Fitting a nanobody to an acidic esterase surface

How does a protein grip a surface where water-loving carboxylates lie beside hydrophobic side chains? The target, an SGNH hydrolase-type esterase domain-containing protein, poses this problem at a site of acidic helices and neighboring strands. All structures and outcomes here are computed, not measured.

The target sequence: MKKHIVCFGDSNTHGYCARTGGRFGEEQRWTCLLQNKLGEEYLIIEEGLSGRTTCFSDPIHEGLNGLEYIYPCLMSHEPVDLLVIMLGTNDTKERFGSSAACIALGLKRLVQKAMATVDCWRGGRANILIVTPQNIHPNYARTEIAETMGAGCAQKSEKLAEEFRKIAELMGCHYLDGNKVITAEPNDIDYMHLTEQGHWQLAEALAEDIREILS

The starting nanobody, our first lead: QVQLQESGGGLVQAGGSLRLSCTTSGRTSDINTLSWFRQAPGEEREFVGAITASDDHTYYADSVKGRFTISRDNAKNTFYLQMNSLKTEDTAVYYCAALVTRGGRIGEYEQYWGQGTQVTVSS

The two are predicted to dock like this:
Amino acid sequence: MKKHIVCFGDSNTHGYCARTGGRFGEEQRWTCLLQNKLGEEYLIIEEGLSGRTTCFSDPIHEGLNGLEYIYPCLMSHEPVDLLVIMLGTNDTKERFGSSAACIALGLKRLVQKAMATVDCWRGGRANILIVTPQNIHPNYARTEIAETMGAGCAQKSEKLAEEFRKIAELMGCHYLDGNKVITAEPNDIDYMHLTEQGHWQLAEALAEDIREILS
Amino acid sequence: QVQLQESGGGLVQAGGSLRLSCTTSGRTSDINTLSWFRQAPGEEREFVGAITASDDHTYYADSVKGRFTISRDNAKNTFYLQMNSLKTEDTAVYYCAALVTRGGRIGEYEQYWGQGTQVTVSS
Repeated sequence: MKKHIVCFGDSNTHGYCARTGGRFGEEQRWTCLLQNKLGEEYLIIEEGLSGRTTCFSDPIHEGLNGLEYIYPCLMSHEPVDLLVIMLGTNDTKERFGSSAACIALGLKRLVQKAMATVDCWRGGRANILIVTPQNIHPNYARTEIAETMGAGCAQKSEKLAEEFRKIAELMGCHYLDGNKVITAEPNDIDYMHLTEQGHWQLAEALAEDIREILS
Repeated sequence: QVQLQESGGGLVQAGGSLRLSCTTSGRTSDINTLSWFRQAPGEEREFVGAITASDDHTYYADSVKGRFTISRDNAKNTFYLQMNSLKTEDTAVYYCAALVTRGGRIGEYEQYWGQGTQVTVSS
């Protein structure tokens, strides 16, 4: 039976391509690249939804609250060998009014609910990898995306790595700071979404880490 | 600790070819990915291409795809950038880089950089 890896994330897991306004193809987005690198012993399950947050309900767009979806997500994909969470970018939106520390508490709540979904886990033990997303570049504020993101997102995003590392340690989760492995800058259209190179770099690092986690 | 040293830079005419070498030393068994970057004066550093240590999978920036090829020789701890059909816009300092794992430790990565080698393409 294949090892099931649920990739729970936002537009950067979905594969949003800022240059085209569409979705990176299956030879480009990191979830599909990861499937190819890991091979037939693994099943990568794509759960990227543009706009998804850890725990914040968005009054403008329904269905984006990760905490509200994580239970049916995990149960629908049982048995789960690993849950990969890459969220936080959308949590920085000004309209949510949250500090980086509050975003980390939202992540903690999401992780707690995932762990408490005991029937989804193969062997009965939760196994979670927290990935800090690539920081938002300050130049996002000069682009059209600033109208919906609001102010302060880049500064908040820069603080997420330390906060998320502390949550991962506290909760007994595996941890990867995406900023350590993605050397490509964010795209030059909105300065917050991964480039094709960023997707490739993330997939390479995740393949390495996942082999170690599930060995 | 991984050390990287580029060589093979120089002056070449447009349409010509040049091969850069990057010799790696130290804990080379921990290398996950080897990459080439370049930086022209006044510009940000630009990704050129990469090769994985595990299976030699290569990836290239669109600007060089079809003209540049990355390969390596593990016996010599050296990887190469073969640059064909060179254009004046390829003029830059070229850097090699290694993404290094700390074997068996999840999420523990470091990026090491060479000192760079100048490539100048004249018209």

Numbering runs sequentially along each chain, not by an antibody scheme. Mutated residues belong to the binder, whose binding loops are CDR1 to CDR3, and the residues they touch belong to the target.

The first mutant changes isoleucine 106 to proline in CDR3, where Ile106 lies against His174, Asp209, Glu212 and Ile213. Predicted affinity turns out lower. Proline keeps these contacts except His174, perhaps because its ring reaches less far.

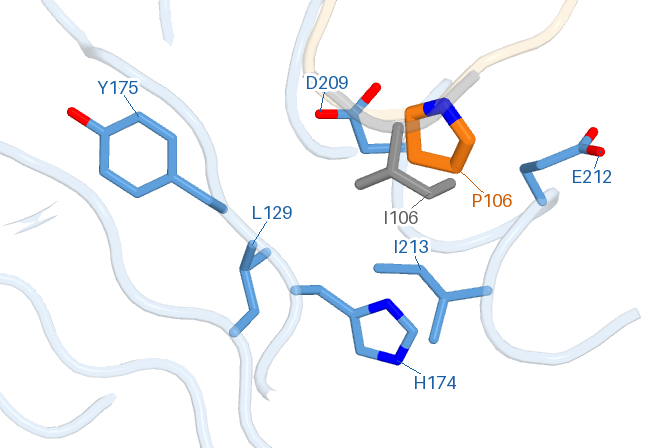
Isoleucine 106 to proline near His174, Asp209 and Glu212, with the old side chain gray, the new orange and target residues blue. Dashes in these pictures mark polar contacts in a single prediction; the description keeps to bonds found in a majority of the models.

Next comes threonine 101 to arginine, at a CDR3 position resting on Glu208. With this mutation, the target is expected to be held far more tightly, and the mutant becomes the current lead. Arg101 forms salt bridges with Glu208, Asp209 and Glu212, so its long, positive side chain probably complements this acidic cluster.

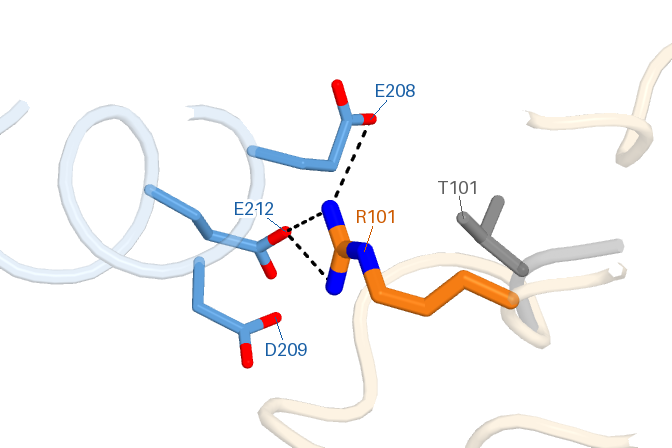
Threonine 101 to arginine beside Glu208, Asp209 and Glu212.

Arginine 101 to tyrosine replaces that salt-bridging side chain with an aromatic one. Predicted affinity goes down sharply, and Arg101 stays. The model finds no reliable binding arrangement, so lost charge pairing is only a plausible explanation.

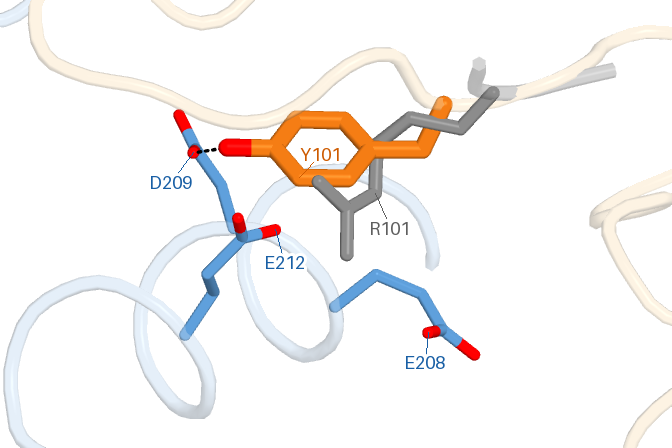
Arginine 101 to tyrosine beside Glu208, Asp209 and Glu212.

Isoleucine 106 to tyrosine alters a residue now touching Asp209, Glu212 and Ile213. The swap is predicted to leave a weaker binder. Tyr106 lies instead against Arg165, Glu169 and Tyr175, while binder Gly107 loses its backbone hydrogen bond to Asp209, suggesting that the ring displaces the loop.

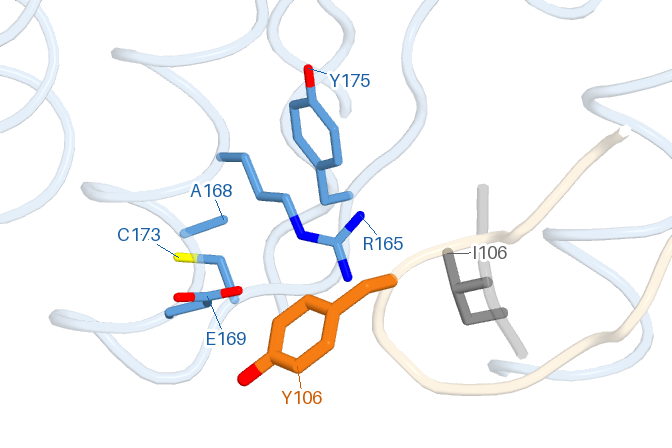
Isoleucine 106 to tyrosine near Arg165, Glu169 and Tyr175, with the old binder overlaid on the new pose.

In CDR2, tyrosine 59 to arginine replaces a ring that contacts Glu196, Gln197 and Trp200. Per the model, recognition probably stays about the same, and the current lead stands. Arg59 pairs with Glu196 and still touches Trp200 but leaves Gln197, apparently an even trade.

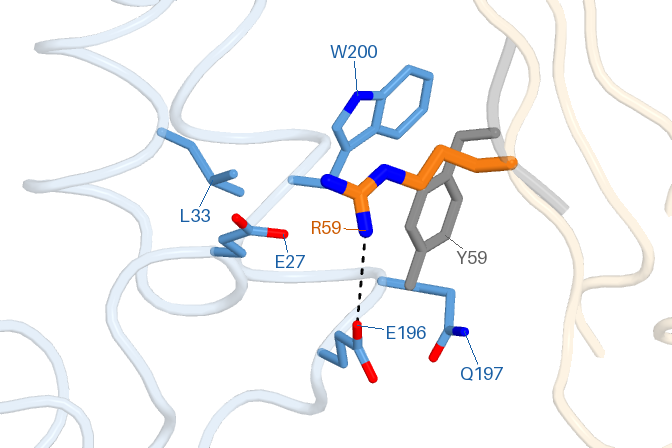
Tyrosine 59 to arginine near Glu196, Gln197 and Trp200.

A double mutant combines tyrosine 59 to arginine with arginine 101 to threonine, altering contacts around both Trp200 and the acidic cluster. Modelled recognition is poorer than in the current lead. Thr101 touches Glu208 without salt bridges and is the likely cause, since Arg59 alone makes little difference.

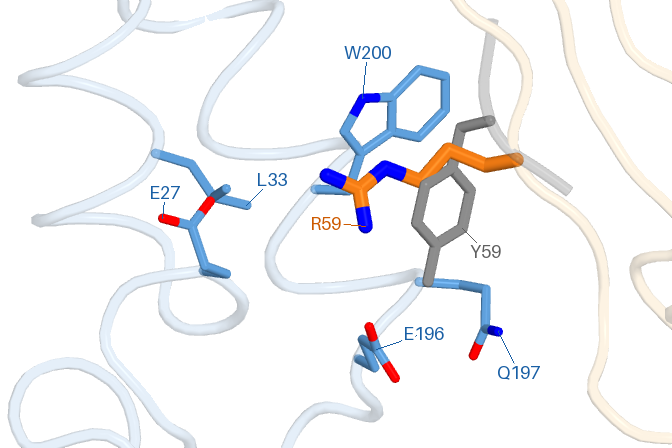
Tyrosine 59 to arginine in the double mutant, near Glu196, Gln197 and Trp200.

Histidine 57 to serine shortens a CDR2 residue that hydrogen-bonds to Glu204. Computed affinity turns out higher, making this the current lead. Ser57 bonds to Lys37, and binder Thr52 takes up a hydrogen bond to Glu204. The smaller side chain may let these polar groups pair more comfortably.

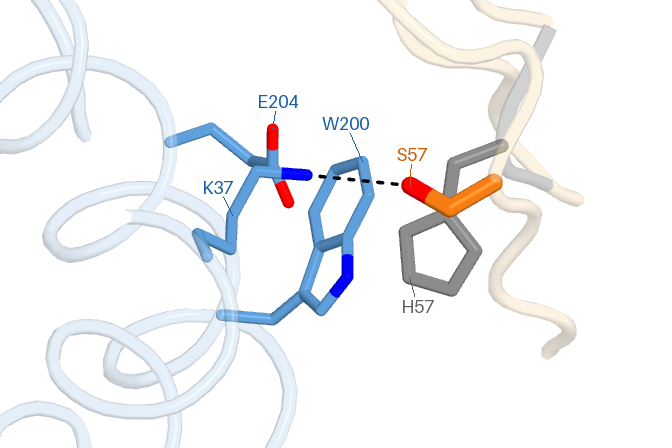
Histidine 57 to serine near Lys37, Trp200 and Glu204.

Tyrosine 59 to lysine comes with glycine 104 to tyrosine in CDR3. Tyr59 contacts Glu196, Gln197 and Trp200, whereas Gly104 only grazes Glu212. Should both be adopted, the target is expected to be held about equally tightly, so neither is kept. Lys59 gains a salt bridge to Glu196, possibly offset by polar contacts lost elsewhere, and Tyr104 remains peripheral.

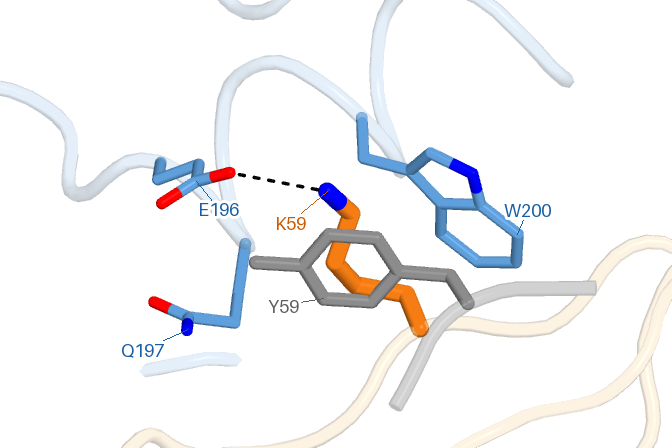
Tyrosine 59 to lysine near Glu196, Gln197 and Trp200.

Alanine 50 to asparagine, at a CDR2 position against Trp200, is paired with glycine 104 to asparagine near Glu212. Predicted affinity falls steeply. Both asparagines touch those same partners, but binder Thr33 loses Trp200 and Thr52 loses its bond to Glu204. Crowding beside the tryptophan is plausible, though neither mutation is tested alone.

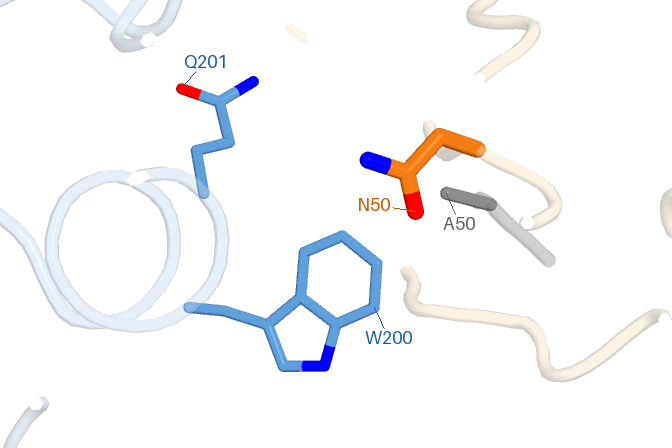
Alanine 50 to asparagine near Trp200 and Gln201.

Asparagine 32 to tyrosine in CDR1 accompanies tyrosine 109 to lysine in CDR3. Asn32 hydrogen-bonds to Glu208 and the Glu204 backbone, while Tyr109 nestles against Leu176, Val181 and Ala205 and bonds to Asp209. Swapping in both is predicted to leave a far weaker binder. Lys109 pairs with Asp209 but leaves Leu176 and Ala205, and Tyr32 lacks the old hydrogen bonds. Either loss could outweigh the new salt bridge.

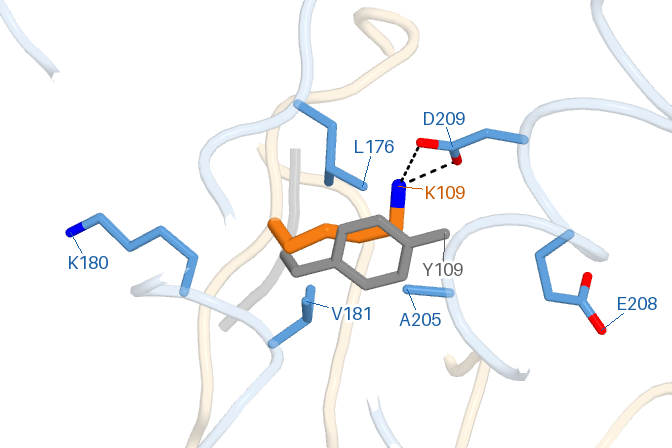
Tyrosine 109 to lysine near Leu176, Val181, Ala205 and Asp209.

Arginine 101 to phenylalanine and isoleucine 106 to arginine change residues that both contact Asp209 and Glu212. Per the model, the pair probably impairs recognition severely. No dependable pose emerges, so contacts cannot apportion the effect.

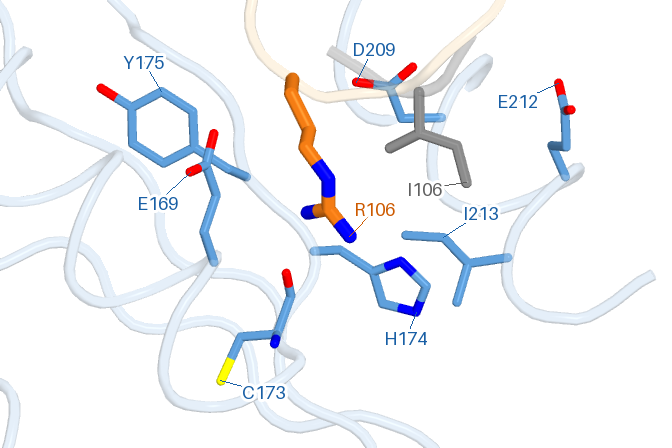
Isoleucine 106 to arginine, overlaid on the earlier pose near His174, Asp209 and Glu212.

Arginine 101 to proline again replaces the acidic cluster's salt-bridge partner. In this mutant, predicted recognition is far poorer than in the current lead. Pro101 touches only Glu208, and binder Asn32 loses its hold on that residue. Lost charge and a constrained backbone may both contribute.

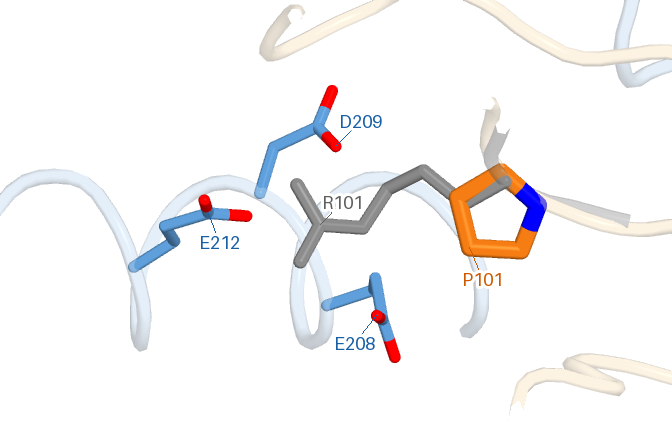
Arginine 101 to proline beside Glu208, Asp209 and Glu212.

Arginine 101 to histidine, at the same cluster, comes with serine 54 to tyrosine, at a CDR2 position without a steady partner. Computed affinity turns out about unchanged, and the current lead stays. His101 hydrogen-bonds to Glu212 and Tyr54 reaches Arg211. Histidine may substitute adequately, or the tyrosine may compensate for it.

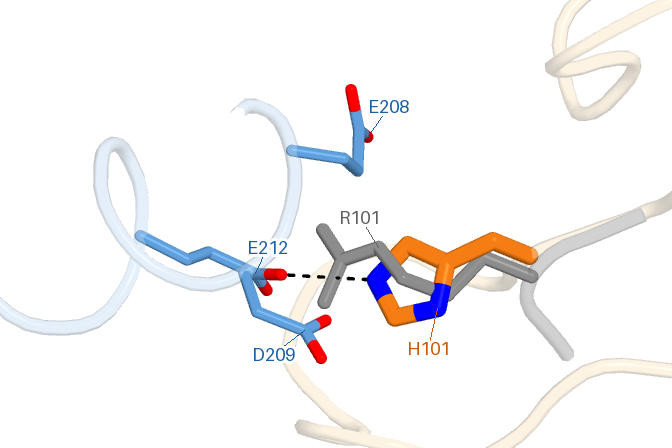
Arginine 101 to histidine beside Glu208, Asp209 and Glu212.

In CDR3, arginine 102 to serine joins glycine 107 to leucine. Arg102 has no lasting target contact, while the Gly107 backbone bonds to Asp209. With both adopted, the target is expected to be held more tightly, and this becomes the current lead. Leu107 settles against Leu176 and Asp209 and makes a backbone-to-backbone hydrogen bond with Tyr175. Ser102 stays unengaged, so leucine seems the likelier contributor, although the pair is never separated.

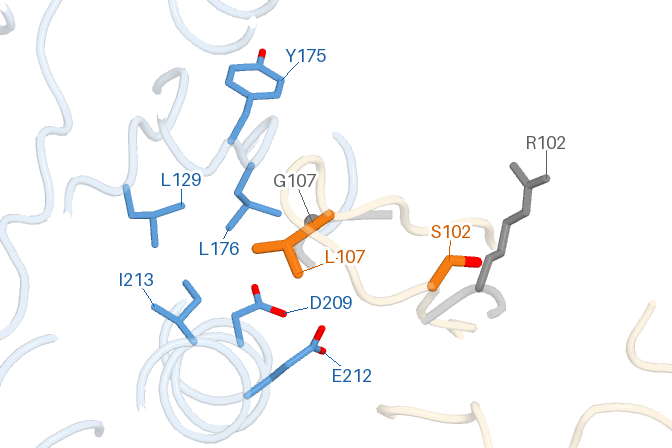
Glycine 107 to leucine and arginine 102 to serine, shown with Tyr175, Leu176 and Asp209.

Threonine 58 to valine changes a CDR2 residue that just brushes Trp200. Predicted affinity stays about the same, and threonine is retained. Valine is equally marginal, suggesting that the hydroxyl matters little here.

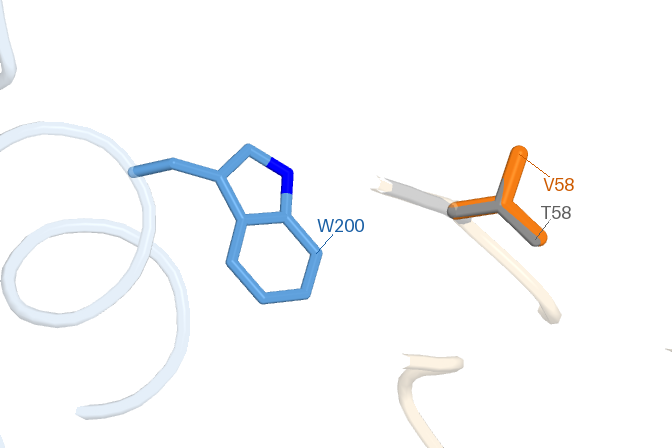
Threonine 58 to valine near Trp200.

Isoleucine 106 to lysine alters a residue that, in the current lead, rests on Glu169 and Tyr175. Swapping in lysine is predicted to leave a weaker binder. Lys106 finds no steady partner, and binder Arg105 and Leu107 lose their backbone bonds to Tyr175. Isoleucine probably helps seat the loop against this strand.

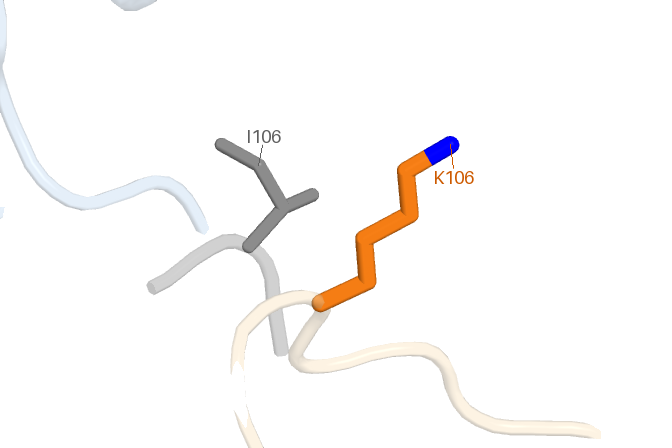
Isoleucine 106 to lysine, with the old binder overlaid on the new pose.

The best design carries threonine 101 to arginine, histidine 57 to serine, arginine 102 to serine and glycine 107 to leucine. Its interface is modelled with confidence, and its predicted binding is far stronger than that of the start.

Its sequence: QVQLQESGGGLVQAGGSLRLSCTTSGRTSDINTLSWFRQAPGEEREFVGAITASDDSTYYADSVKGRFTISRDNAKNTFYLQMNSLKTEDTAVYYCAALVRSGGRILEYEQYWGQGTQVTVSS

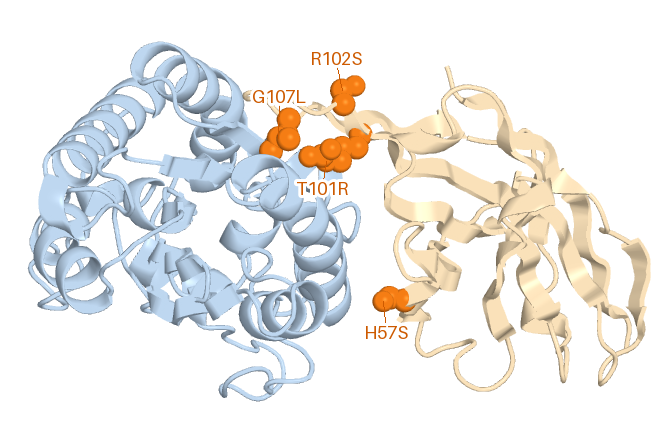
The whole complex, with the target pale blue, the binder pale orange and side chains that differ from the start as orange spheres.

The predictions favor an interface carried largely by CDR3. Arginine at binder position 101, facing the target's Glu208, Asp209 and Glu212, brings the clearest gain. Hydrophobic Ile106 and Leu107 suit the target strand around Tyr175 and Leu176, with binder Tyr109 supplying both packing and hydrogen bonds. Elsewhere on the binder, the favored set includes small Ala50 against Trp200, small polar Ser57 near Lys37 and hydrogen-bonding Asn32 at Glu208. Position 59 accepts tyrosine or a long basic side chain, and position 58 accepts valine.

The predictions disfavor threonine, tyrosine or proline at 101, and proline, tyrosine or lysine at 106. Double mutants also counsel caution at 32, 50 and 109. Although the site is acidic, added positive charge is predicted to help only where it reaches a partner without costing packing or backbone hydrogen bonds.